A proline set in a strand, between a leucine and an isoleucine, marks this site on protein-L-isoaspartate O-methyltransferase from Maritalea. A 65-residue minibinder was edited against it, each step starting from the running best. All structures and binding outcomes here were predicted from models, not measured.

Target sequence: MQDDDQPQNLEWAKASLVLGLRQKGITQRLVVDAFERVPHELFVPDEYADHAYKDCALPIECGQSMTSPVKVAQMLSKLKFDEQVPKILEIGTGSGYATALLSRFAKRVFSIEKYGTLLRLAQDRWEKLKLSNIVSLHDDGLAGWKHQAPFSRILLTGSVREVTPDLLDQLEDGGILLAPVGAPNELQQLIRYERIGDQFADDVVGTIRLAPLMHGKSQTL

Starting binder: GPDFSDWTDASKLRLLKFIKESLESYGVPVPEMSLDNFAEVVESFYDNYGGEYDSYDDFVSVFKR

This is the structural model for those sequences.
């Protein structure tokens, strides 16, 4: 069976991914450890299993794409995970891969996905990994999750035209939000917001190209 | 661009299905799609929405089987 040959190849592929992250200057202990421990191949649709550790985006259900592992790592490296935090909000669960990584950085991760089919598949994967600190919601997530606020970190896993004040207000004091900001057909700015009392500082910390987050809740496409 | 002459019709239709679903998810009009205008549709989609894939070749190669 192909499975007998794949574990050795997958371990080498994972080691190569982690080495590449270090070579790109992504050396934060919590981040590197998460990529070593969370199996990307569990989040890849079976028909793309041979792409599990090729650094590329992959199509997933509902016309969506999962972000390449290196781009996920780049975003996580900008969220300043020197130690675990109380609460993280992820907007755009997607395959659930980034959610599983985030679960190693927080007491609780709150993840929102507009497509019920994607969310159910992600939940099944988290259950297989016995991840017990993830709370999820079937919603578009663009208004955040006020009942669970404040959050220590907020991550948008898709692009928006702007980050709203209502979402920023859900950060705790000293909390950080990271989002790709810009149109879908352009190189977007990766913007980091930090809450300082009742005010917010923002900084462009890179560029990225991600699919847009869209309004509206659906079961499937 | 990529040469689609060795693609099966099934692989082309799978890519068109993905494109249709993506455009629907973005709330934008879905153009008429068929095997007859396949290459034009794929190139236009990549140019406007495919940037998460690092290159056009990377995007299309994922769907070839």
């Amino acid at each position: 069976m192909q499975d007998d040959d794949q574990p050795q190849n997958l371990e080498w592929a994972k080691a190569s991914l982690v080495l590449g992250l270090r070579q790109k200057g992504i050396t934060q202990r919590l981040v590197v450890d998460a990529f070593e421990r969370v199996p990307h191949e569990l989040f890849v649709p079976d028909e793309y299993a041979d792409h599990a550790y090729k650094d590329c985006a992959l199509p997933i259900e509902c016309g969506q794409s999962m972000t390449s592992p290196v781009k996920v790592a780049q975003m996580l490296s900008k969220l300043k995970f020197d130690e675990q935090v109380p609460k993280i909000l992820e907007i755009g669960t997607g395959s659930g891969y980034a959610t599983a990584l985030l679960s190693r950085f927080a007491k609780r991760v709150f993840s929102i996905e507009k497509y019920g089919t994607l969310l159910r598949l992600a939940q099944d994967r988290w259950e297989k990994l016995k991840l017990s600190n993830i709370v999820s919601l079937h919603d578009d997530g663009l208004a955040g999750w006020k009942h669970q606020a404040p959050f220590s970190r907020i991550l948008l896993t898709g692009s928006v035209r702007e980050v709203t004040p209502d979402l920023l207000d859900q950060l705790e004091d000293g909390g950080i939000l990271l989002a790709p900001v810009g149109a879908p057909n352009e190189l977007q700015q990766l913007i980091r917001y930090e809450r300082i009392g009742d005010q917010f500082a923002d900084d462009v910390v890179g560029t990225i190209r991600l699919a847009p987050l869209m309004h509206g809740k659906s079961q499937t496409l | 661009g990529p040469d689609f002459s060795d693609w099966t019709d099934a692989s082309k239709l799978r890519l068109l299905k993905f494109i249709k679903e993506s455009l629907e998810s973005y709330g934008v009009p879905v153009p008429e799609m068929s095997l007859d205008n396949f290459a034009e549709v794929v190139e236009s989609f990549y140019d406007n929405y495919g940037g998460e894939y690092d290159s056009y070749d990377d995007f299309v190669s994922v769907f070839k089987r």

At the start, the binder's first helix laid F18 against that proline, target P59, while S22 and S25 hydrogen-bonded to target G63 and Q64. Its second helix reached target P184 and L210, and its third met target Y48 and P59.

Step 1 combined S25→Q and V62→H and was predicted to destabilize the complex severely. Binder S25 had hydrogen-bonded to target Q64, and V62 had rested against target Y48 and P59. Both replacements were larger and may have crowded the interface, but the model could not place the variant reliably.

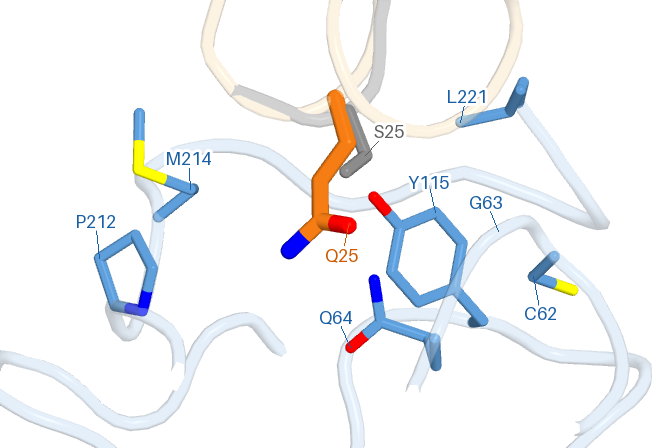
S25→Q near target Q64 and Y115, with the old side chain gray, the new one orange and target residues blue. In every panel, a dashed line is a polar contact in that particular model; the text counts only contacts that most of the models share.

Step 2, F18→N with E21→T, was predicted to bind worse. The binder's F18 ring had covered target P59, G63 and Q64, and E21 had leaned on target L221. Shorter polar side chains would probably cover less, although the new binding position was uncertain.

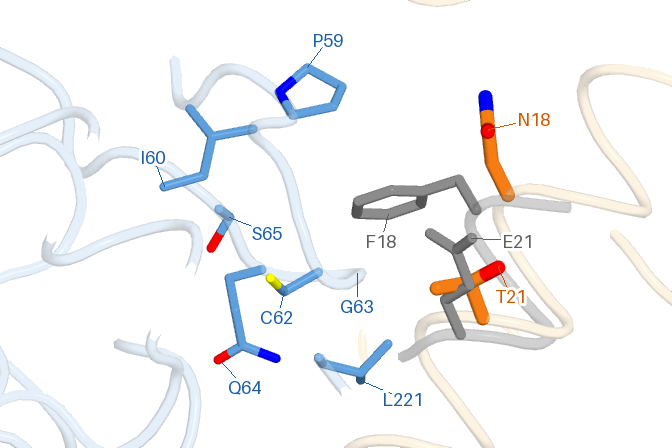
F18→N and E21→T near target P59, G63, Q64 and L221.

In step 3, F18→M and V62→L also weakened predicted binding. Both original residues had touched target P59. No dependable arrangement emerged, but since both replacements were hydrophobic, shape may have mattered as well as nonpolar character.

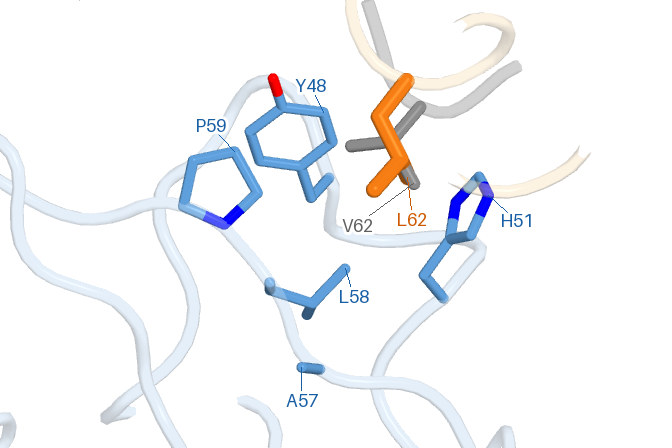
V62→L beside target Y48, H51, L58 and P59.

Step 4 introduced Y49→L and E52→F, which were predicted to stabilize the complex and were carried forward. In the binder's second helix, L49 gave up the tyrosine's contact with target P184 and only grazed N185. F52 lost the glutamate's hydrogen bond to target T67 but kept the backbone bond to K71, and it spread across S65, R209, L210 and A211. A ring plausibly suited this partly nonpolar surface better than a charge, though the edits were not separated.

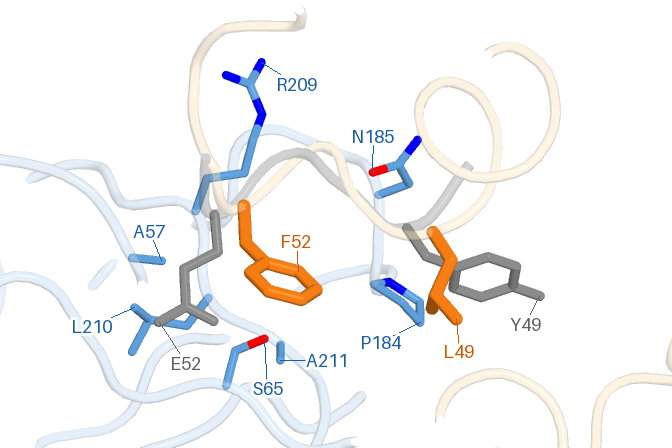
E52→F and Y49→L among target S65, P184, N185 and R209 to A211.

With S22→D and N48→D, step 5 was predicted to bind far worse. Binder S22 had hydrogen-bonded to the backbone of target G63, whereas N48 had only brushed target N185. Aspartate lacks serine's donor hydroxyl and is costly to bury, a possible explanation that the uncertain model could not confirm.

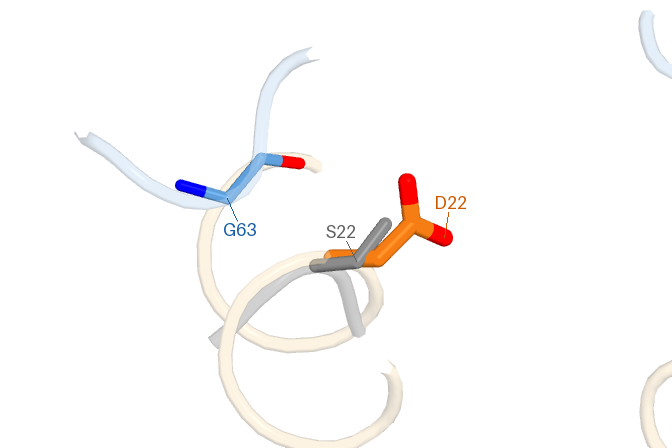
S22→D beside target G63, with the variant laid onto the earlier design's pose.

Step 6 made A10→E in the first helix and M33→V in a loop, and predicted binding improved greatly. This became the running best. Neither position held a lasting contact with the target before or after, and backbone bonds from binder D47 and G51 to target N185 disappeared. The contacts did not explain the gain.

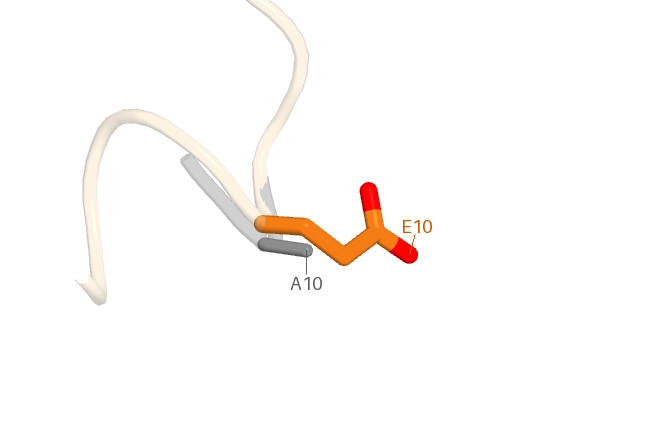
A10→E, with no target residue close enough to draw.

Step 7 paired F18→H with S25→L and was predicted to destabilize the complex sharply. Histidine put a more polar ring where phenylalanine had met target P59 and G63, and leucine could not make serine's hydrogen bond to target Q64. Either could have been responsible, as the variant's placement was unresolved.

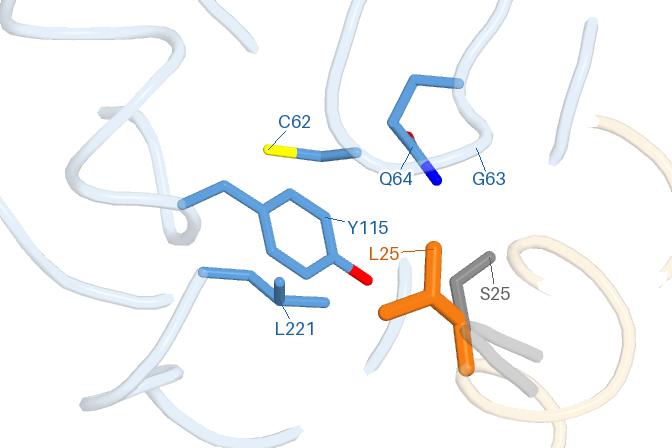
S25→L near target G63, Q64 and Y115.

The single edit of step 8, L23→F, was predicted to bind better and was kept. Neither side chain steadily touched the target, yet its neighbors in the first helix gained: F18 and Y26 settled against target Q64, and S25 hydrogen-bonded to target Y115. Binder F52 left target S65, R209 and K71, and now lay against P184, N185, A211 and P212. The larger residue may have adjusted how the binder's helices sat together.

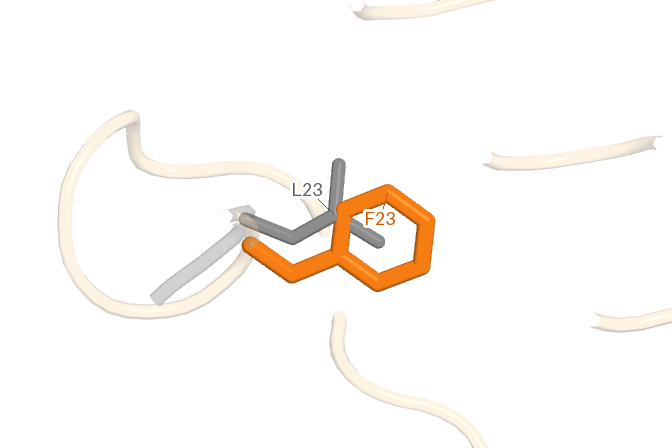
L23→F, with no target residue near enough to show.

Step 9 tried D47→R and F52→D, and predicted binding fell steeply. The backbone bond from binder position 47 moved from target N185 to R209. D52 sat by target S65 and L210 and bonded to K71 through its backbone, abandoning the surface the ring had covered.

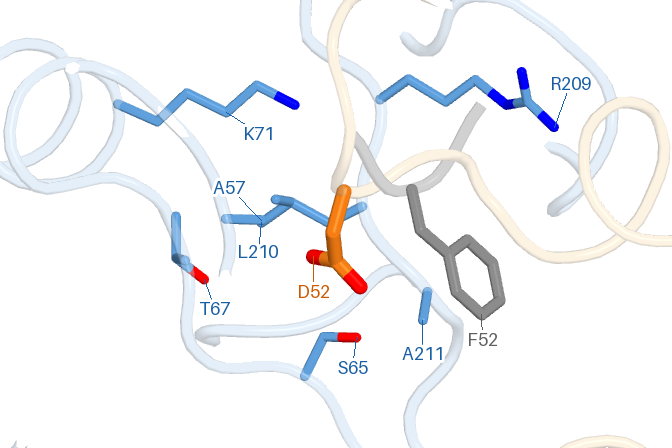
F52→D near target S65, K71 and L210, with the old binder laid onto the new pose.

F52→S alone, in step 10, was predicted to destabilize the complex greatly. Serine made only a backbone bond to target K71, and binder D47 and N48 lost their bonds to target N185. The ring had apparently both covered the target's two loop prolines and held the second helix in place.

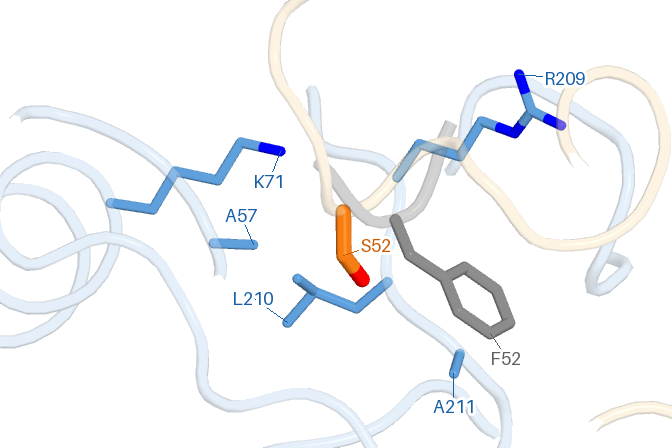
F52→S near target K71 and R209 to A211, with the old binder laid onto the new pose.

Step 11, F52→L with Y53→W, was predicted to bind much worse. Leucine touched target L210 instead of the prolines. Tryptophan, in the binder's adjoining loop, stayed against target A57 and added a hydrogen bond to its backbone. A smaller hydrophobic residue seemed a poor substitute for F52, though W53 may have shared the cost.

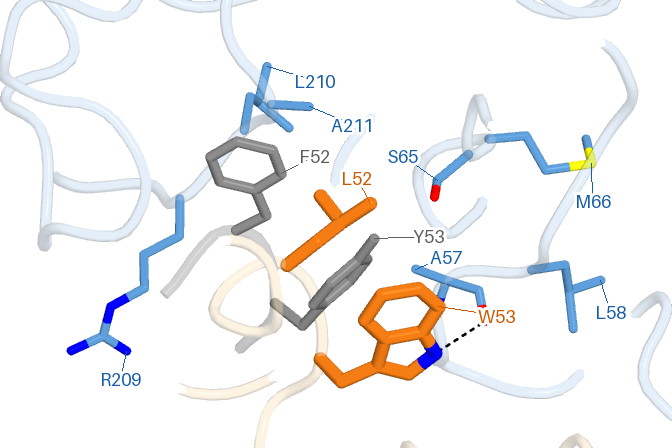
F52→L and Y53→W near target A57, S65 and L210.

In step 12, Y26→F and F52→P brought a large predicted loss of stability. F26 still lay against target Q64, A211, P212 and M214, but had no hydroxyl to bond with Q64. P52 kept A211 from the ring's former partners and made a backbone bond to target K71. Proline may also have strained the binder's helix.

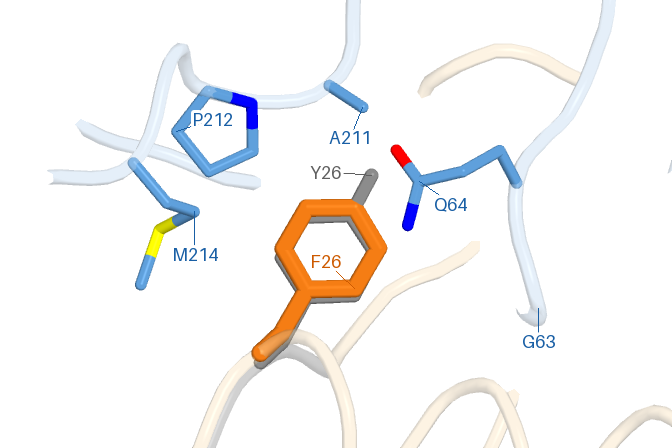
Y26→F among target Q64, A211, P212 and M214.

Step 13 made V62→A and F63→I and was predicted to bind worse. Binder V62 had nestled among target Y48, H51, L58 and P59, while alanine only skimmed the first three. I63 kept target P59 but lost Y48. The smaller side chains probably left this patch underfilled.

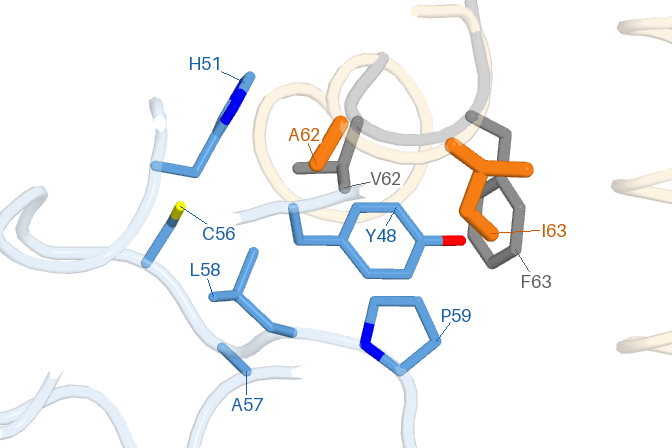
V62→A and F63→I against target Y48, H51, L58 and P59.

Step 14 combined F52→D with Y53→F and was predicted to destabilize the complex markedly. D52 hydrogen-bonded to target S65 and the A211 backbone, and F53 extended from target A57 to L58 and S65. These gains evidently did not offset the lost cover over the prolines and binder Y26's withdrawal from target Q64 and A211.

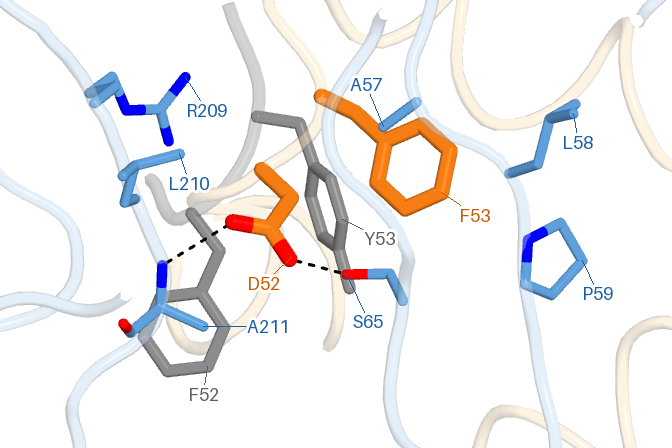
F52→D and Y53→F near target A57, L58, S65 and A211.

R14→L and D47→E, in step 15, left predicted binding about the same and were not kept. Binder R14 had only grazed target E47 and Y48, and leucine settled against Y48. Binder position 47 kept its bond to target N185, as suited a contact made through the backbone.

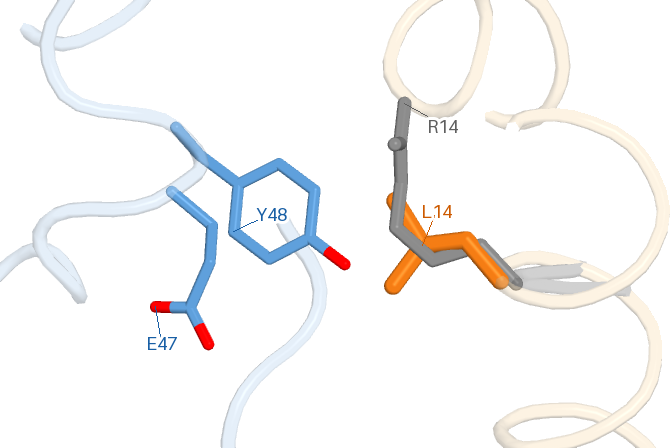
R14→L beside target E47 and Y48.

Step 16 tested F52→D alone, and it was predicted to bind far worse. As in step 9, aspartate lay by target S65 and L210 with a backbone bond to K71, away from P184 and P212. This edit was thus enough for a large loss without a change at binder position 47 or 53.

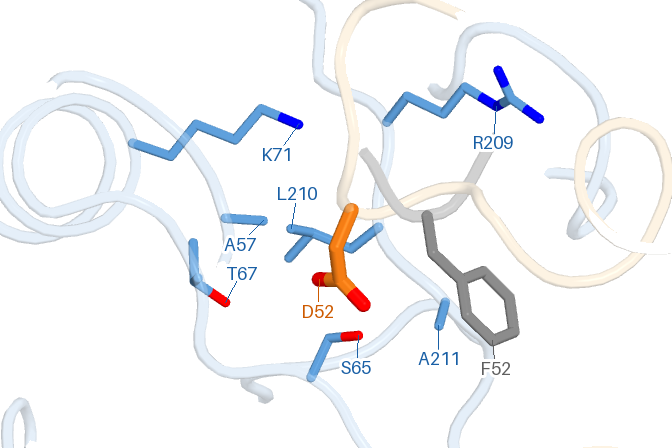
F52→D by target S65, K71 and L210, with the old binder laid onto the new pose.

Step 17, G51→M with F59→Y, was predicted to destabilize the complex. Y59, in the binder's third helix, kept the ring's contacts with target A57, L58, P59 and S65 and added a hydrogen bond to S65. M51 pressed against target N185, but the backbone bonds to that residue from binder positions 47, 48 and 51 were lost. Glycine may have allowed a closer approach.

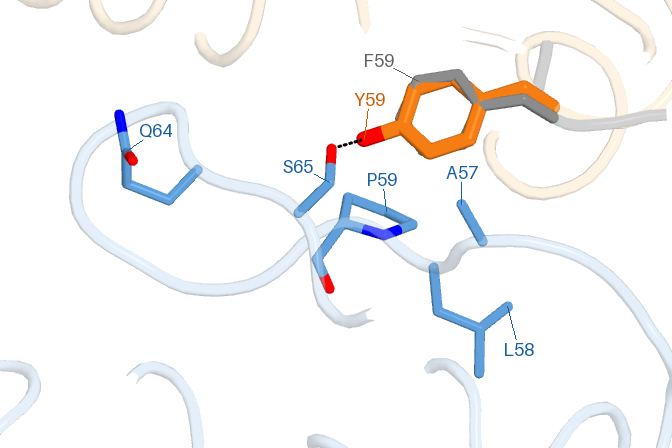
F59→Y against target A57, L58, P59 and S65.

The best design overall came from step 8 and carried A10→E, L23→F, M33→V, Y49→L and E52→F. It was predicted to bind far better than the start, with a confidently modeled interface.

Final binder: GPDFSDWTDESKLRLLKFIKESFESYGVPVPEVSLDNFAEVVESFYDNLGGFYDSYDDFVSVFKR

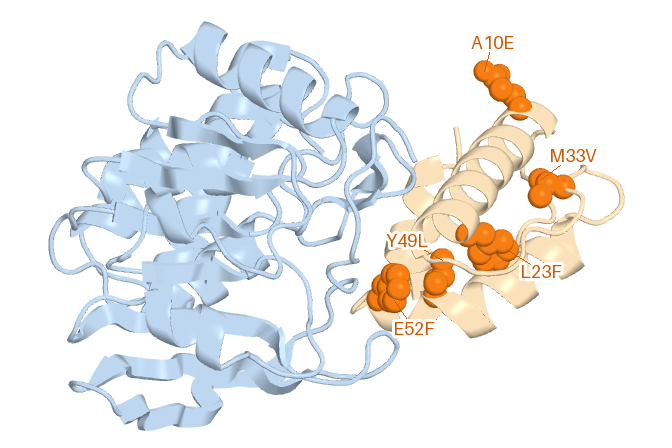
The final complex, with the target pale blue, the binder pale orange and side chains that differ from the start as orange spheres.

Against this target, the predictions most clearly favored a large aromatic side chain at binder position 52, covering target P184, N185, A211 and P212. Aspartate or serine there was costly even alone, and variants with leucine or proline also fared badly. Around target P59 and Y48, the favored design used nonpolar residues of fitting size: binder F18, F59, V62 and F63. Near target G63, Q64 and Y115, it used the hydroxyls of S22, S25 and Y26, while G51 sat close to target N185 and D54 formed a salt bridge with target K71. Support for these other positions came from paired edits or contacts alone, and so was less certain.

The predictions argued against trading nonpolar cover for extra hydrogen bonds, and against enlarging the small residues that lay close to the target. They also favored attention to positions off the interface, since F23 and the E10 and V33 pair helped without steadily touching the target.